Designing a minibinder against a RusA family endodeoxyribonuclease

The target is a RusA family crossover junction endodeoxyribonuclease from Erysipelotrichaceae.

Target sequence: MITHHLKFTVKGEPVGKGRPRFVRATGRTYTPEKTVSYENLIAVTFEQNFPDFVPWDCPVEVYMTAYFSIPKSFSKKKHQMAVDELICPTKKPDTDNLAKCKDALNGIAWRDDALVVSEHVRKLYSETPRLEIEIYKWEAGE

Starting binder: GEEESESERLDRRLREQIELLRQKMEQMREEYEDGEDGDDDDEDDAEDDVEILNQYVEPLEDILEQRRQRQ

Computed backbone of the complex, before any changes:
């Protein structure tokens, strides 16, 4: 059986790649732990869904949909609009920072990140925060 | 070969990562109580970060449980 695409879901609140934070009291910087932990969760979720997967060595397209928790401050009407995907998150993380989370799959889903020739990232609300990832082999003729 | 399996090695790594998450959350709560970064955070509240990290514990535990059931 030939596999043309992969689809899996990473549970939990999506986060993007954060920048190092400066701790004024100590004068130190550190990388946000949530970024490191989230990338690890992405990788182990992939490996659980596709055991013994041999990373693809061909061009791929990646689709990522980040579902964020609905703010408790929303009215009932606005909450329902978020559930119905009629409104979308406009706060951080930005889509470019979310897209960088695919780096967790370098050497796991694909041999090298240069193989990702197309990517699509969107932000939505959901009562079940998660990241849905789809990976397709790029087909000749687009 | 009946020695250590790749599955057992991955399970160990999962348990270690869960423990690391719990330890890191504890450290973050202690730093918040000390007030080392309490005057310059708006979007990156340490309490919010702890709640996000906590959301990753259950998925990792579920993966570990699913792997044990496969054996």

All structures and binding effects described here are computed, not measured.

1. Q: What does Q17D, in the binder's first helix, do? A: It is expected to reduce affinity sharply. Gln17 packs and hydrogen-bonds against target Asn40, whereas the mutant cannot be placed reliably. A shorter, negatively charged side chain probably suits this site poorly. The starting design remains the current lead.

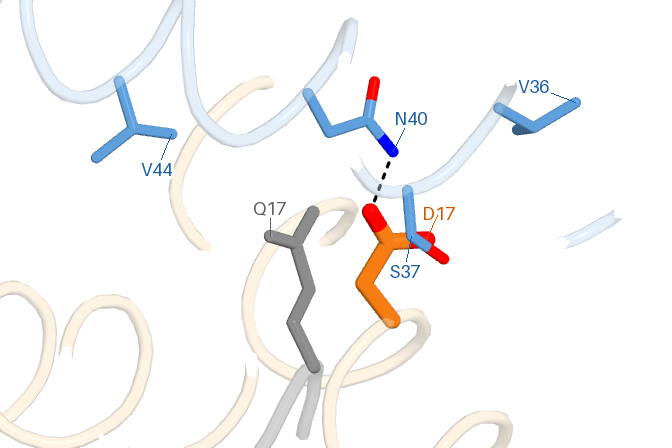
Q17D near target Val36, Ser37, Asn40 and Val44, with the old side chain gray, the new one orange and target residues blue. Throughout, dashed lines are the polar contacts of just the one model drawn; the text follows the consensus of the predictions, so the two can differ.

2. Q: How does E36V in the binder's loop fare with I52W and Y56M in its second helix? A: The mutant is predicted to bind far more weakly and is dropped. Glu36 only grazes the target, but Ile52 packs against target Glu13, Val15 and Lys34. Tyr56 nestles among target Gly12, Ser37, Tyr38 and Leu41 and hydrogen-bonds to the Glu13 backbone. Disturbing these two is the likelier cause, though no dependable pose emerges to confirm it.

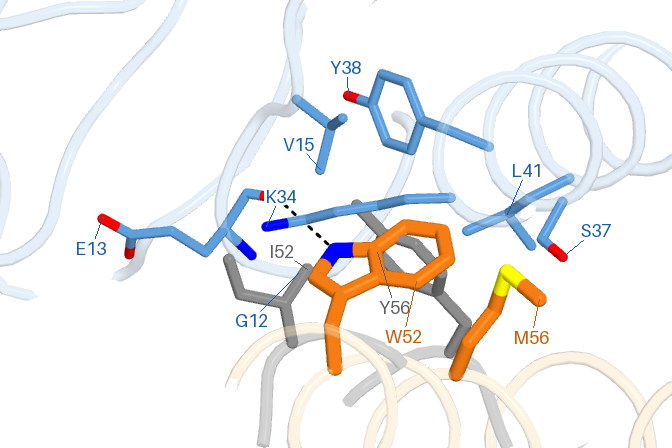
Y56M and I52W beside target Glu13, Val15, Lys34 and Tyr38.

3. Q: What follows from P59A in the second helix? A: The modelled interaction gets stronger, making this the current lead. Pro59 touches target Lys11 and Leu41, and alanine keeps only Leu41. The pose shifts, and binder Gln55 stops packing against target Glu13. These losses do not explain the gain, which may come from removing a proline that strains the helix.

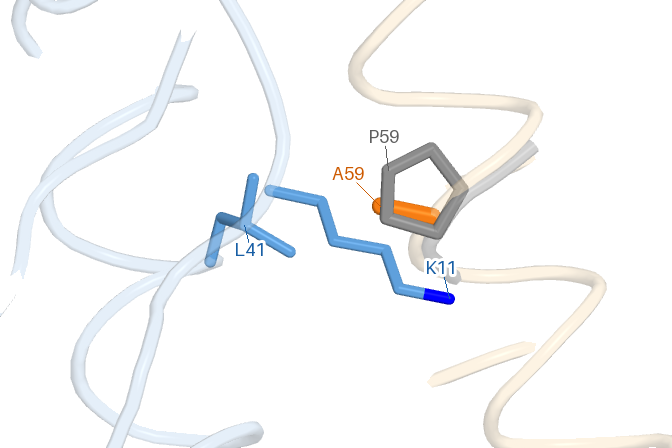
P59A with target Lys11 and Leu41.

4. Q: How do I52R and R67Q, both in the second helix, affect binding? A: They are predicted to diminish it greatly and are discarded. In the current lead, Ile52 rests on target Glu13, while Arg67 packs and hydrogen-bonds against target Gln48. The mutant finds no credible pose. Arginine at 52 may be repelled by nearby target Lys34, or glutamine at 67 may be too short.

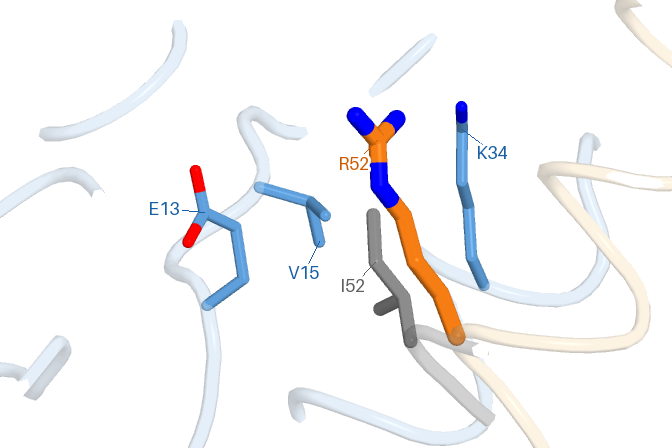
I52R near target Glu13, Val15 and Lys34.

5. Q: What about K24F and E31R in the first helix, with R70Q in the second? A: This mutant outperforms the current lead in silico and replaces it. Phe24 packs against target Glu33, as lysine did. Glu31 has no stable contact, but Arg31 forms a salt bridge with Glu33, turning a like charge into an opposite one. Position 70 brushes target Gln48 either way. The contacts alone cannot apportion the credit.

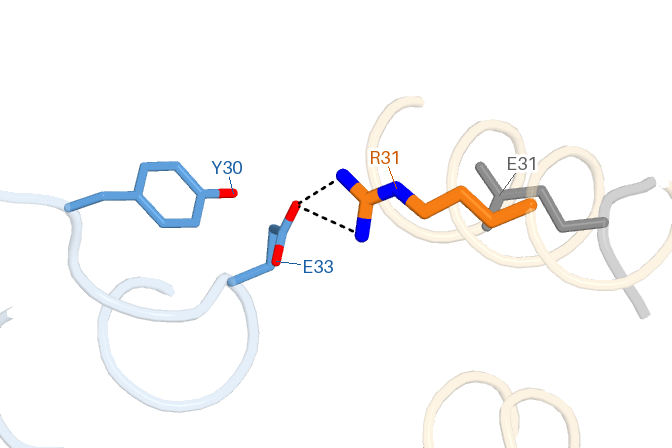
E31R with target Tyr30 and Glu33.

6. Q: What happens with R13Y and Q17T in the first helix and I52K in the second? A: The modelled interaction gets much weaker, so none is kept. Before the change, Arg13 pairs with target Glu47, Gln17 packs on target Asn40, and Ile52 lies against target Glu13 and Val15. Afterwards the binder's position is uncertain. Losing a charge pair, shortening residue 17 or charging a packing site could each contribute.

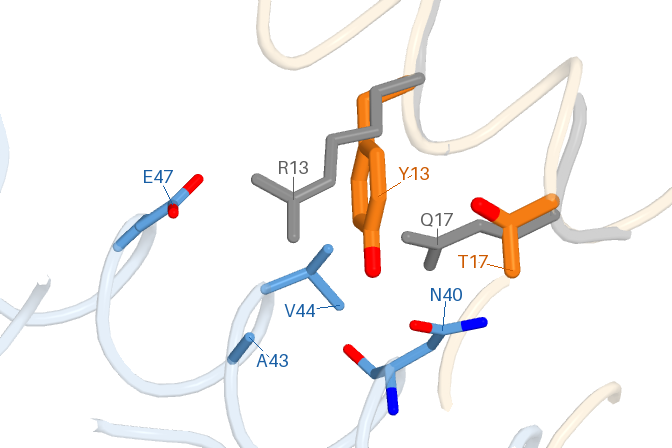
R13Y and Q17T, laid onto the earlier design's pose, near target Asn40, Ala43, Val44 and Glu47.

7. Q: What is the effect of Q27K in the first helix? A: Predicted affinity is essentially unchanged, and the current lead stays. Gln27 only skims target Glu33, and lysine makes no lasting contact. An opposite charge nearby does not guarantee a salt bridge.

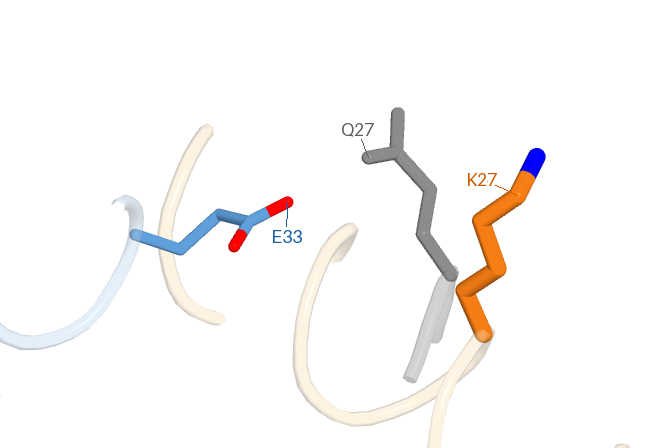
Q27K near target Glu33.

8. Q: How do L21I and R31Q in the first helix combine with Y56W in the second? A: The mutant performs about equally in silico and is not adopted. Ile21 packs on target Ser37, which leucine hardly reaches, while Gln31 loses the salt bridge to target Glu33. Trp56 retains tyrosine's contacts, including the hydrogen bond to the target's Glu13 backbone, and adds target Val15 and Lys34. The site seems to accept a larger ring that still donates a hydrogen bond.

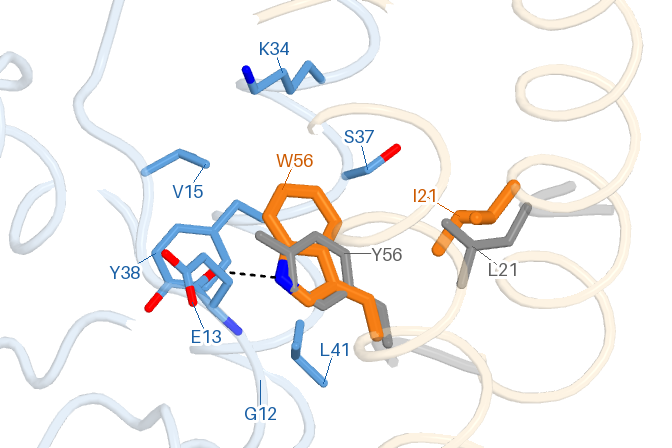
Y56W and L21I among target Glu13, Val15, Lys34, Ser37, Tyr38 and Leu41.

9. Q: What do Q55K, Y56F and D62A do in the second helix? A: They are expected to reduce affinity substantially and are set aside. Gln55 and Tyr56 both hydrogen-bond to the target's Glu13 backbone, and neither replacement does. Phe56 still packs against target Ser37, Tyr38 and Leu41, but lacks the hydroxyl. Ala62 gives up the salt bridge to target Lys11. Together these polar links appear important, although their separate shares are unknown.

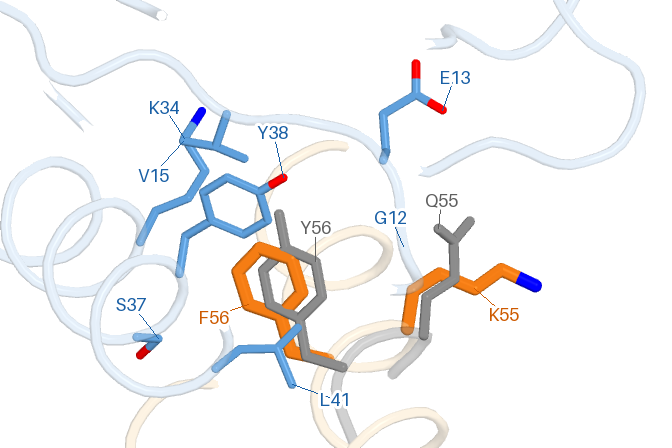
Y56F and Q55K near target Glu13, Ser37, Tyr38 and Leu41.

10. Q: How does the second helix take A59Y with R67D? A: The mutant underperforms by a wide margin in silico, so the current lead stands. Tyr59 keeps alanine's contact with target Leu41, reaches target Lys11 and hydrogen-bonds to target Thr45, and the first helix also gains contacts. However, Asp67 loses arginine's hold on target Gln48, and binder Asp62 loses its salt bridge to Lys11. Those losses plausibly outweigh the additions.

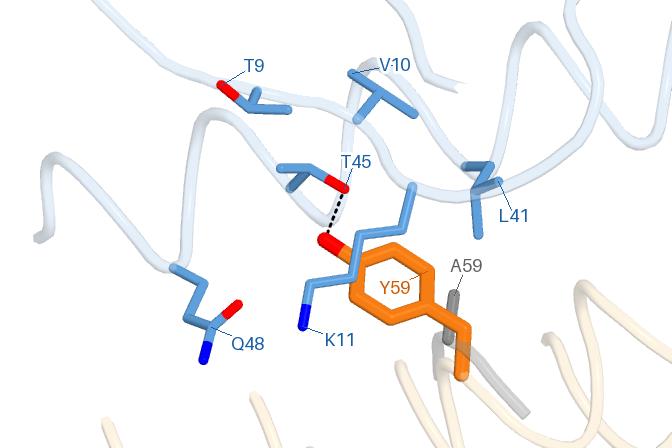
A59Y with target Lys11, Leu41, Thr45 and Gln48.

11. Q: What does A59S do at the same site? A: The modelled interaction is about as strong as before, and alanine stays. Serine keeps target Leu41 and adds packing and a backbone hydrogen bond with target Lys11, while binder Leu10 meets target Glu47. The extra contacts bring no evident benefit, suggesting that either small residue suffices.

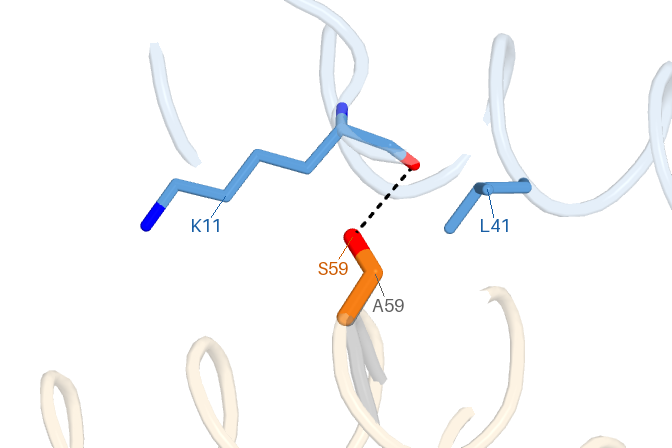
A59S beside target Lys11 and Leu41.

12. Q: What comes of Q17F and L21T in the first helix? A: The mutant is predicted to bind more tightly and becomes the current lead. Phe17 keeps glutamine's contact with target Asn40 and extends to target Val44, a natural partner for a nonpolar ring. Thr21 packs and hydrogen-bonds against target Ser37, which leucine only grazes. Binder Leu10, Phe24 and Leu53 gain contacts with target Glu47, Val36 and Glu33, respectively. Either substitution, or both, could be responsible.

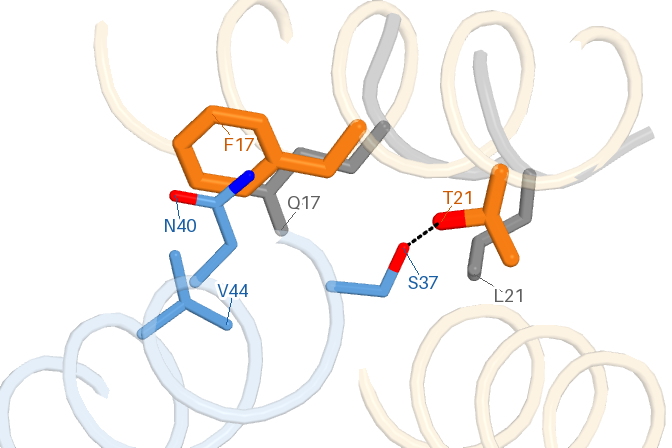
Q17F and L21T with target Ser37, Asn40 and Val44.

13. Q: What does R31Q do alone in the first helix? A: Expected affinity hardly moves, and arginine is retained. Glutamine trades the salt bridge to target Glu33 for glancing contacts with target Val23, Thr26 and Arg28. Binder Ile52 and Leu53 also lose some packing. The bridge therefore looks dispensable, so any benefit of E31R may have come from removing a negative charge.

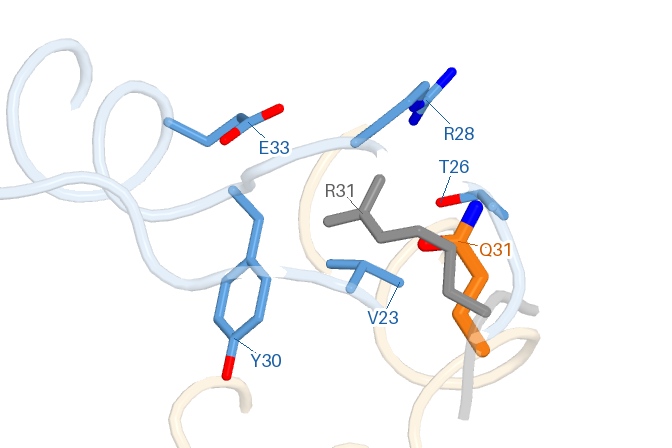
R31Q near target Val23, Thr26, Arg28, Tyr30 and Glu33.

14. Q: How does E6I in the first helix fare with Y56S and R67A in the second? A: The set is predicted to diminish binding severely and is dropped. Ile6 packs on target Asp52, which glutamate only brushes. Ser56, however, scarcely reaches target Ser37 and Leu41 and loses tyrosine's hydrogen bond. Ala67 largely lets go of target Gln48, although binder Gln70 picks up a hydrogen bond there. Shrinking two well-engaged side chains is the probable cause.

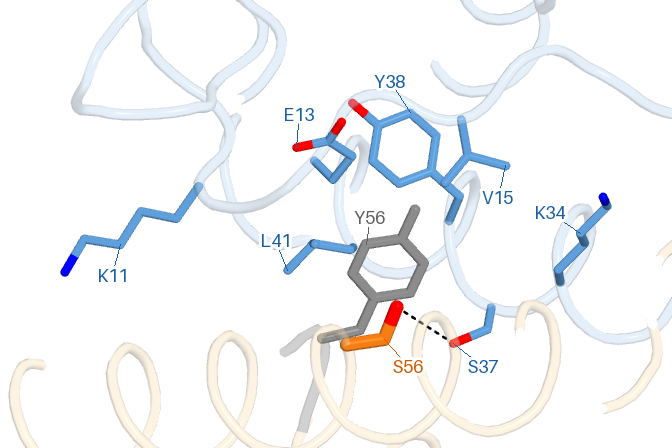
Y56S near target Glu13, Ser37, Tyr38 and Leu41.

15. Q: What about E6K in the first helix and D45E in the second? A: Predicted binding stays level, and neither is carried forward. Lys6 turns a faint contact with target Asp52 into a salt bridge, position 45 remains unengaged, and binder Leu53 loses target Glu33. A charge pair at the interface's edge may add little because water competes for it.

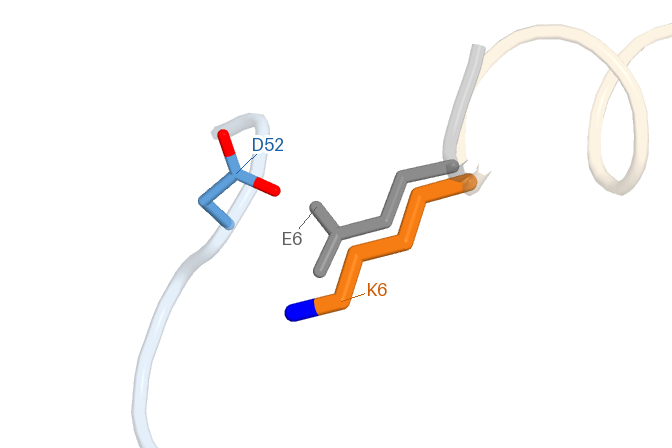
E6K with target Asp52.

16. Q: What is the effect of L14I in the first helix? A: The mutant matches the current lead in silico, and leucine stays. Both residues pack against target Val44, suggesting that nonpolar bulk matters more here than the position of the branch.

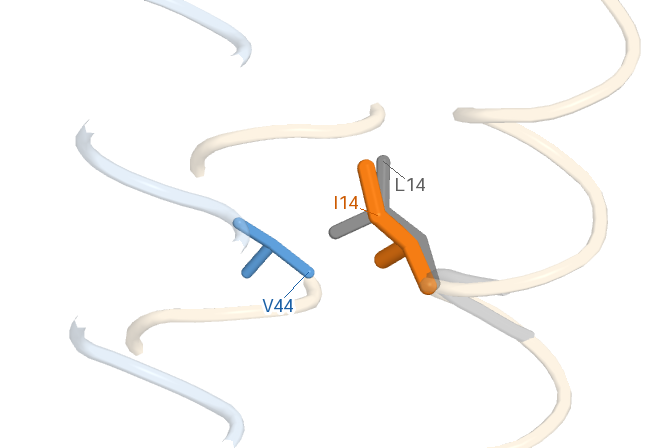
L14I against target Val44.

The best design is mutant 12, which carries Q17F, L21T, K24F, E31R, P59A and R70Q. It has a confidently modelled interface and is predicted to bind far more tightly than the starting binder.

Final binder: GEEESESERLDRRLREFIELTRQFMEQMRERYEDGEDGDDDDEDDAEDDVEILNQYVEALEDILEQRRQQQ

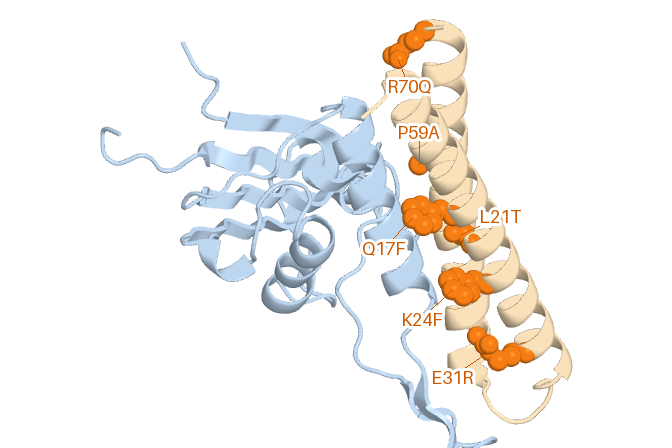
The final complex, with the target pale blue, the binder pale orange and side chains that differ from the start as orange spheres.

The predictions favor two helices covering the target's helical face from Glu33 to Gln48 and gripping the stretch from Lys11 to Glu13. On the binder's first helix, they favor nonpolar Leu10, Leu14 or Ile14, and Phe17 around target Val44. Thr21 supplies a hydroxyl for target Ser37, Phe24 covers target Glu33 and Val36, and Arg13 pairs with target Glu47.

On the second helix, they favor an aromatic hydrogen-bond donor at 56, tyrosine or tryptophan, and a small residue at 59. Ile52, Leu53, Leu60 and Ile63 provide packing. Asp49, Gln55, Asp62 and Arg67 supply polar links to target Lys34, the Glu13 backbone, Lys11 and Gln48, respectively.

The predictions argue against aspartate at 17 and proline at 59. Bulky or charged replacements for Ile52, loss of the ring or donor at 56, and shorter residues at 67 also look risky, though they appear only in combinations. Peripheral salt bridges from positions 6 and 31 seem optional.